Q: A lone tryptophan sits on a helix in this site on a DUF433 domain-containing protein from Nostocales. The binder is an antibody Fv, numbered sequentially along each chain.

The target: MTLKELEQQLLALSPGEKLQAIHLLAQSLGNHWQGIEKTPRVSGGEACIAKTRIPVWVLVEARRLGYSDADLLTSYPTITATDLANAWVYAEAHPDEIELAIERNEVA

The starting Fv: VH: EVQLVESGGGLVQPGRSLRLSCTASGFTFRHFGMDWVRQAPGKGLEWVAEILPPYDGGHTEYAESVKGRFTISRDDSKSIVYLQMNSLRTEDTALYYCTRSQYYEEDGYSFNIMAVWGKGTTVTVSS VL: DIQMTQSPSSVSASVGDRVTITCRASQSISDYLNWYQQKPGKAPKLLIYKASSLQSGVPSRFSGSGSGTDFTLTISSLQPEDFASYFCQQAYDSPWTFGGGTKVEME

The predicted pose of the binder on its target:
């Protein structure tokens, strides 16, 4: 079953039902972040693109400094657009974690 | 535009010291590892030293031929990487490049890709 | 240290020729091998990483292959701007060792 097959039904939900559906879907994603790993010996256990030492917060900070996805893919030739998309999804779901990581790593 | 500019090379006598600098621009310097690679006249490339980003522990490594004599360091507030070269020998004569490195980890192994290079600075060690 | 043996040390070729350069590692390095191009008086430039992946902006006439100990860089149709020296570099384990280089020069 695809999202297109459900679209009409989802859009027909009441406002309260839409909020419940959003909450249910967000909870189902909470334990499985595709392409992102926390490994205790890698970057102090911070969330990184899987099989890399590139923390999600590093990518978020670069974006805040004005670097585009294209700029980042050029700077990190071994990661893909999918890896970036996974990082952005993770960051959006964990804003306090990412903000704390950025604050902890500020240049003195 | 990403740029690396080396400086500090020159002619020195054996046993003396030099400090090389590499000034980086056009990227977030503290996010990247940096390496020094040298090329003796008419010869191939030889990796010299590396320094990881601060968030990755800031660890350093050295080629055996320079270990104990050379020190790599970085100043992330100025976007500069240094190579302090002590007890210089005639075999240290080379064009010294700094590089921006991307480390990738797979199955517990780190590997190094040197995607950005400076123009180099010449060190000549001669009596 | 992982030794990288590169051959030939030089090759004379004409525009349009197919050029093949080989690199052999003293032990298996999986596909962790990079290729660089260096023109006279210039810094090296990354061409290929991880044996076969083309760096952004590199023409498709360049290709890399190999795994384990034996690796090949191929220029399918040599262009005037391709006369240069080429170096392999193992990216498997520190120290990051380079091959001795191959000079591609005009016949």

What is the evidence for comparing its variants?

A: Every structure and every mutation's effect is computed from a prediction of the complex, and none is measured. Each trial is judged against the parent, the best design up to that point.

Q: The first trial is VH F32I. What does that phenylalanine do?

A: It sits in CDR-H1, against target S75 and Y76. The mutant is a far poorer predicted binder, and it cannot be placed reliably on the target. A branched isoleucine probably cannot reproduce the packing of a flat ring.

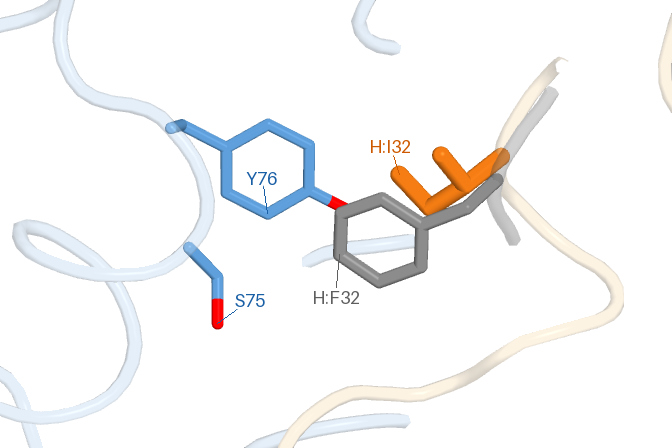
VH F32I beside target S75 and Y76, with the old side chain gray, the new one orange and target residues blue. These views use one predicted model apiece and draw its polar contacts as dashes; the description keeps to bonds found in a majority of the models.

Q: What about VH F111W, in CDR-H3?

A: This phenylalanine has no consistent contact with the target. Tryptophan is predicted to boost binding and is carried forward. Its larger ring reaches target T78, while VH I113 gains contact with target P77 and VH D56 hydrogen-bonds to the backbone of target S43. The extra reach may help seat the loop.

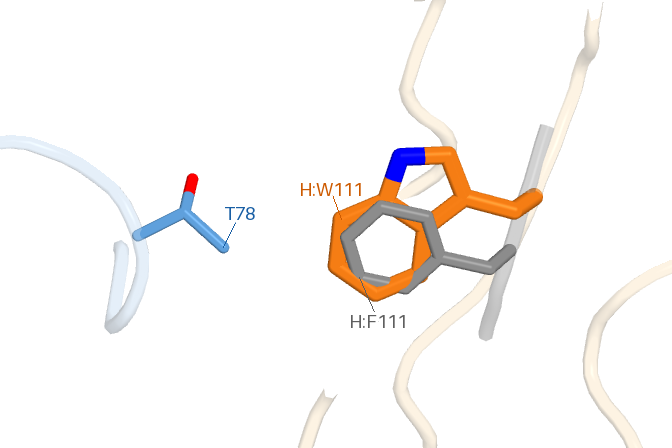
VH F111W with target T78.

Q: How does VH P54K/VL Y49V fare?

A: VH P54, in CDR-H2, makes no lasting contact. VL Y49, in the framework, lies against target P77 and T78 and hydrogen-bonds to the P77 backbone. Predicted binding is stronger, so both mutations join the parent. The lysine finds no regular partner and the valine only grazes P77 and T78, though VH D56 now rests against target S43. These contacts do not readily explain the gain, and neither mutation can be credited alone.

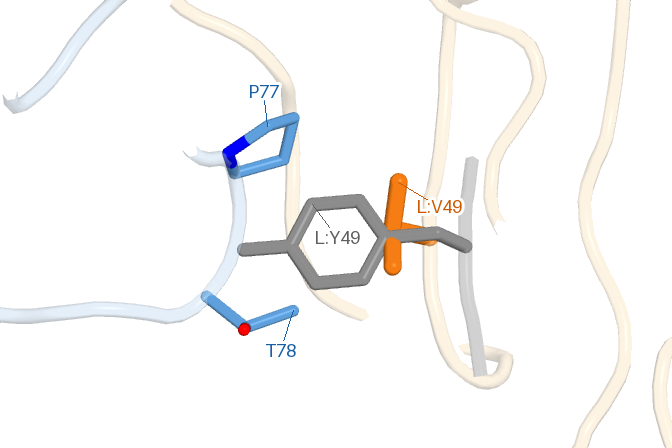
VL Y49V with target P77 and T78.

Q: And VH F32L/R100P?

A: VH F32 lies against target S75 and Y76, while VH R100, in CDR-H3, just brushes S75. The pair is predicted to be severely damaging, with no dependable bound arrangement. Losing the ring may matter again, and proline could distort CDR-H3, but the two effects cannot be separated.

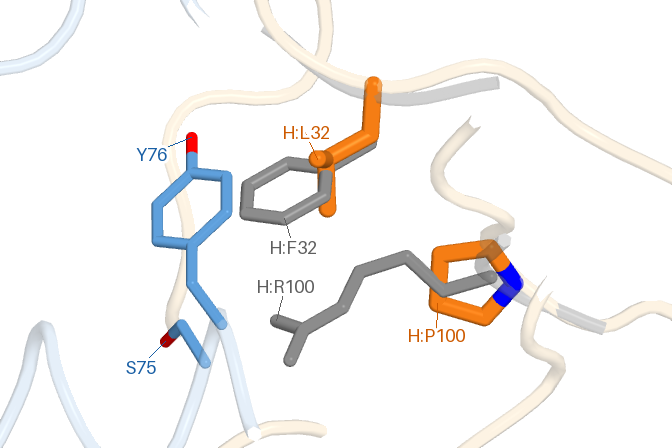
VH F32L/R100P with target S75 and Y76.

Q: VH D56K reverses a charge in CDR-H2. What follows?

A: The aspartate forms a salt bridge with target R53 and a hydrogen bond to the target S43 backbone, and it sits close against both residues. Predicted binding is much weaker with lysine, and the Fv's placement becomes uncertain. The likely cause is that attraction to the arginine turns into repulsion.

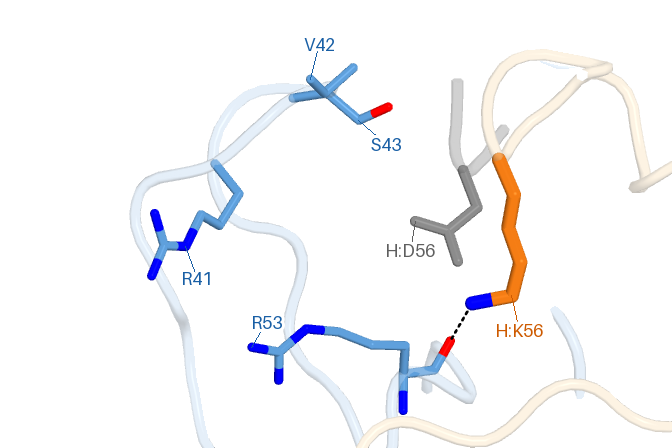
VH D56K with target R41, V42, S43 and R53.

Q: What happens with VL V49E?

A: The parent's valine only skims target P77 and T78. Glutamate is predicted to diminish binding sharply. It makes glancing contact with T78, and VH I113 loses its contact with target P77. Unlike tyrosine or valine, glutamate may pay a price for bringing an unpaired charge to the edge of the interface.

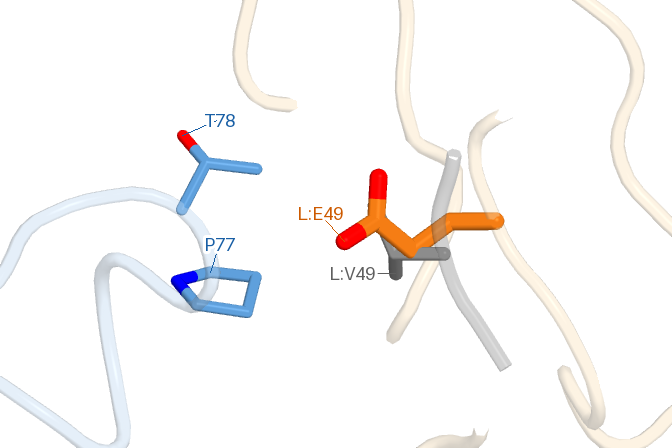
VL V49E with target P77 and T78.

Q: What does VH Y104I do in CDR-H3?

A: The tyrosine leans on target T52 and hydrogen-bonds to target T78 and the P77 backbone. Isoleucine makes a much poorer predicted binder. It touches T78 but loses T52 and the hydrogen bonds. VH R100, Q102 and I113 pick up contacts with target S75 or T78, while VH D56 and I113 lose their packing against target S43 and P77, respectively. This spot seems to suit a long ring with a polar tip.

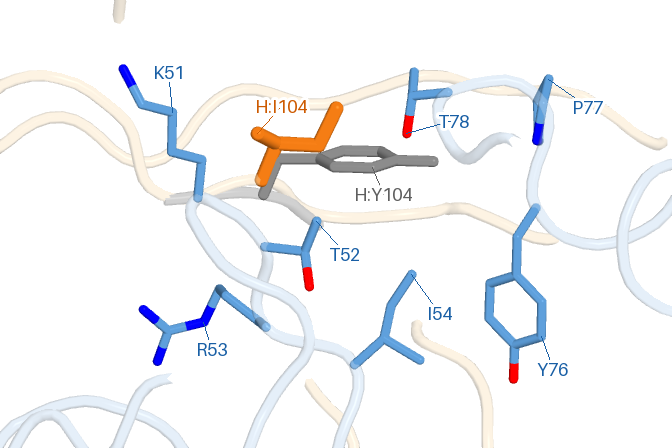
VH Y104I with target residues including T52, P77 and T78.

Q: Back in CDR-H1, how does VH H31N compare?

A: The histidine nestles against V58, E61 and A62 on a target helix and hydrogen-bonds to E61. With asparagine, predicted binding is far weaker. The hydrogen bond and V58 contact survive, but the packing against E61 and A62 goes. Nearby, VH G26 and T28 lose hold of target Y67 and L65, respectively. Hydrogen bonding alone appears insufficient without the ring's surface.

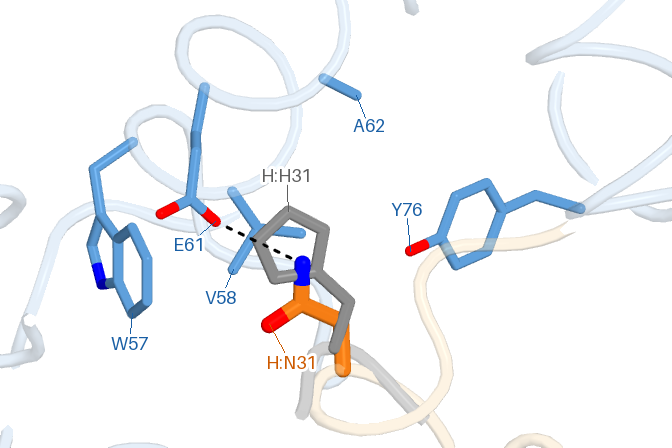
VH H31N with target W57, V58, E61, A62 and Y76.

Q: And VH H31L, at the same position?

A: It replaces the same histidine against target V58, E61 and A62. Leucine is predicted to be highly damaging, and no convincing complex emerges. It has bulk, but its side chain cannot hydrogen-bond. Together with asparagine, this suggests that the position needs both histidine's shape and its polarity.

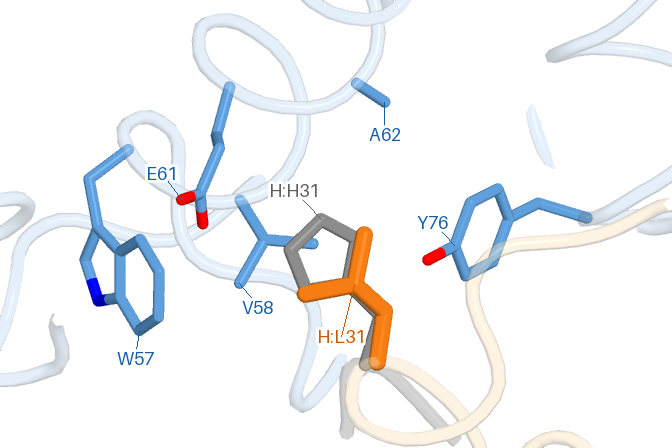
VH H31L with target W57, V58, E61, A62 and Y76.

Q: What is the effect of VH R30D, next door?

A: The arginine makes a salt bridge with target E61 and touches target V107. The mutant is a poorer predicted binder. Aspartate keeps the V107 contact, which VH D76 now shares, but it puts a negative charge near E61, and VH T28 parts from target L65. Repulsion in place of a salt bridge plausibly explains the decline.

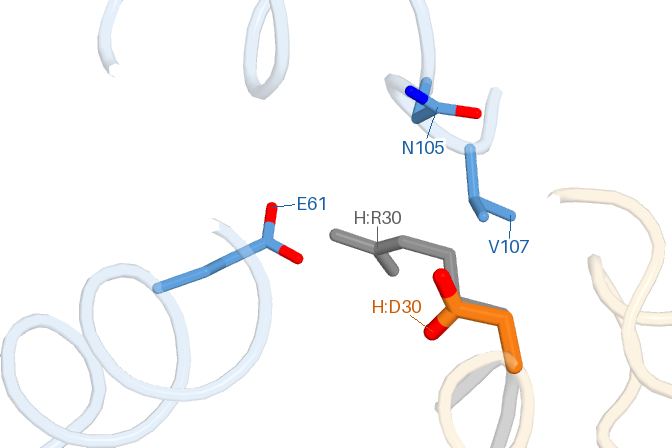
VH R30D with target E61, N105 and V107.

Q: How about VH Y55M, in CDR-H2?

A: The tyrosine lies against the site's tryptophan, target W57, along with S43, P55 and V58. Methionine is predicted to diminish binding greatly, leaving no trustworthy pose to inspect. A slim, flexible chain probably covers this largely nonpolar patch less well than a broad ring.

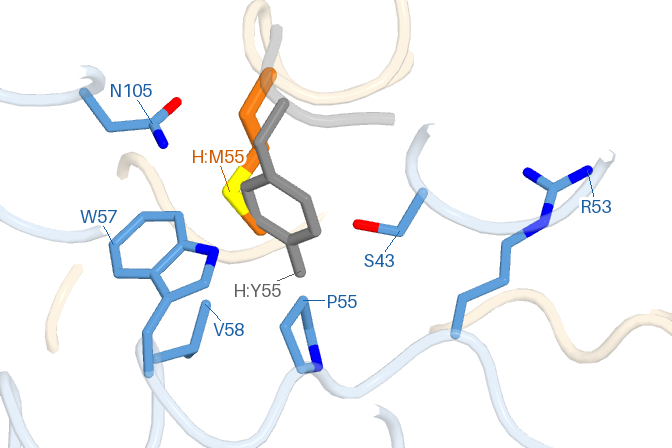
VH Y55M with target residues including S43, P55, W57 and V58.

Q: What comes of VH T28I, in CDR-H1?

A: The threonine touches target L65. Isoleucine is predicted to be advantageous and becomes part of the parent. It keeps L65 and also reaches target A62 and Y67. A larger side chain with no hydroxyl likely suits that hydrophobic surface.

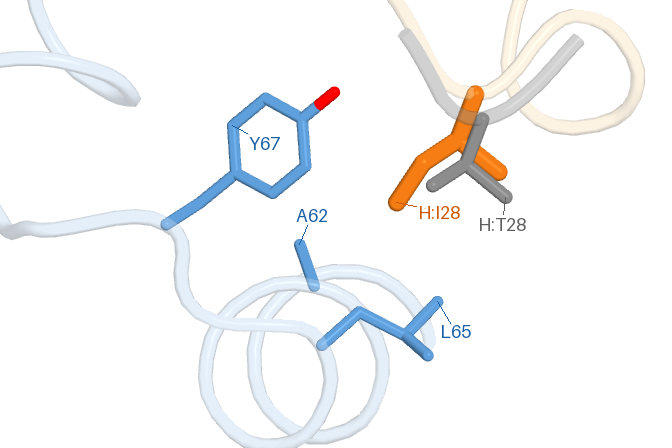
VH T28I with target A62, L65 and Y67.

Q: How does VH Y104I behave on this parent?

A: Here the tyrosine rests on target T52 and T78 and hydrogen-bonds to T78. Predicted binding is weaker, though the drop is smaller than before. Isoleucine retains only the packing against T78, which VH Q102 and I113 also contact now, and VH E105 loses its backbone hydrogen bond with target T52. Again, the tyrosine's reach and hydroxyl seem to matter.

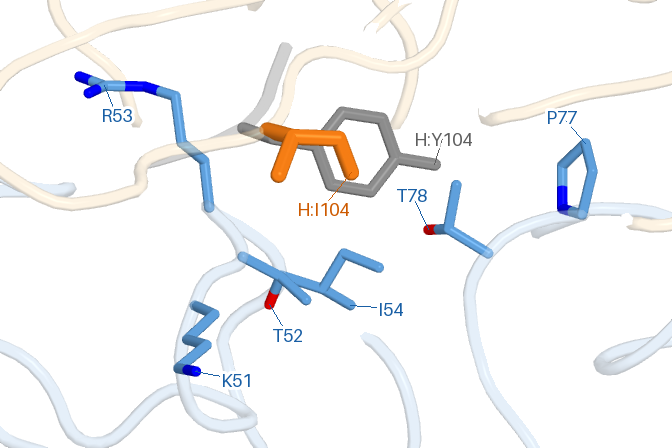
VH Y104I with target residues including K51, T52 and T78.

Q: What about VH F32V/Q102R?

A: VH F32 meets target S75 and Y76, and VH Q102, in CDR-H3, also touches Y76. This variant is a far poorer predicted binder. Arginine keeps the Y76 contact and hydrogen-bonds to the S75 backbone, but valine has no stable contact. Loss of the ring would fit the other VH F32 variants, although a cost from arginine cannot be excluded.

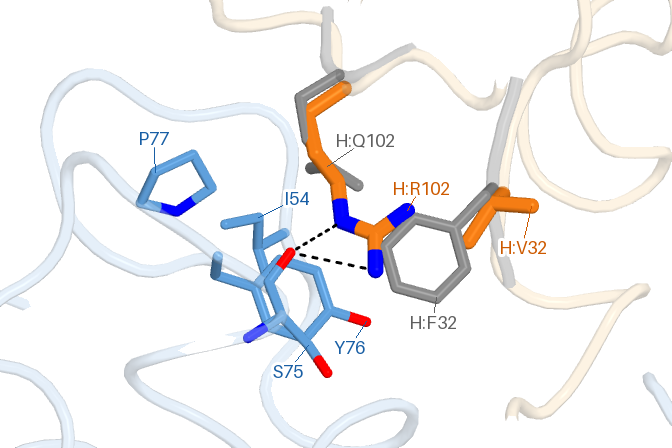
VH F32V/Q102R with target I54, S75, Y76 and P77.

Q: And VH R30N/Y55M?

A: VH R30 pairs with target E61 and touches V107, while VH Y55 covers target S43, P55, W57 and V58. Together the mutations leave predicted binding much weaker. Asparagine holds no steady contact, and methionine keeps only W57 and V58. VH D56 and H31 let go of target S43 and A62, respectively, though VH S110 gains a hydrogen bond to target R53. VH Y55M was very costly alone on an earlier parent, so it may account for much of this loss.

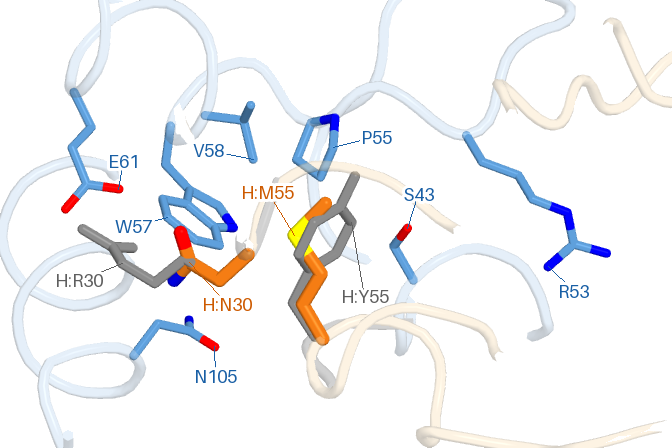
VH R30N/Y55M with target residues including P55, W57, V58 and E61.

Q: Which design ranks highest overall?

A: The one carrying VH T28I/P54K/F111W and VL Y49V. It is a far better predicted binder than the start, and its interface is modelled with confidence.

Its sequence: VH: EVQLVESGGGLVQPGRSLRLSCTASGFIFRHFGMDWVRQAPGKGLEWVAEILPKYDGGHTEYAESVKGRFTISRDDSKSIVYLQMNSLRTEDTALYYCTRSQYYEEDGYSWNIMAVWGKGTTVTVSS VL: DIQMTQSPSSVSASVGDRVTITCRASQSISDYLNWYQQKPGKAPKLLIVKASSLQSGVPSRFSGSGSGTDFTLTISSLQPEDFASYFCQQAYDSPWTFGGGTKVEME

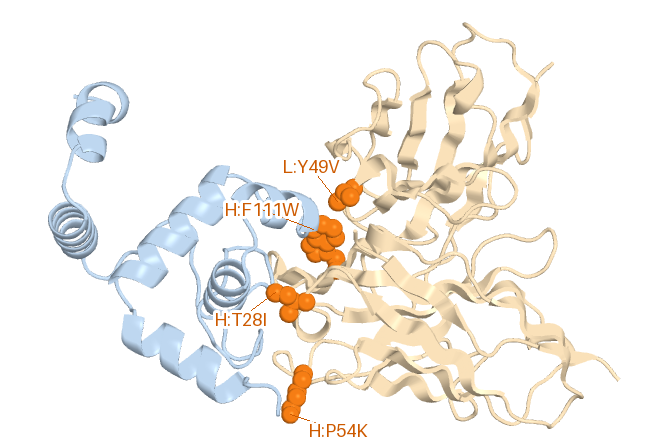
The whole final complex, with the target pale blue, the binder pale orange and side chains that differ from the start as orange spheres.

Q: So what does this target want from a binder?

A: The predictions favor an interface carried by the VH loops and rich in rings: VH F32 against target S75 and Y76, VH Y55 over the patch around target W57, VH Y104 spanning target T52 and T78, and VH W111 reaching T78. Along the target helix, they favor a hydrophobic VH I28 near L65, and VH H31, which both packs and hydrogen-bonds at E61.

They also favor complementary charges, with VH R30 facing target E61 and VH D56 and E105 facing target R53, although VH E105 is never varied. They argue against reversing the charge at VH 30 or 56, placing glutamate at VL 49, or trading the rings at VH 31, 32, 55 and 104 for nonaromatic side chains, even hydrophobic ones.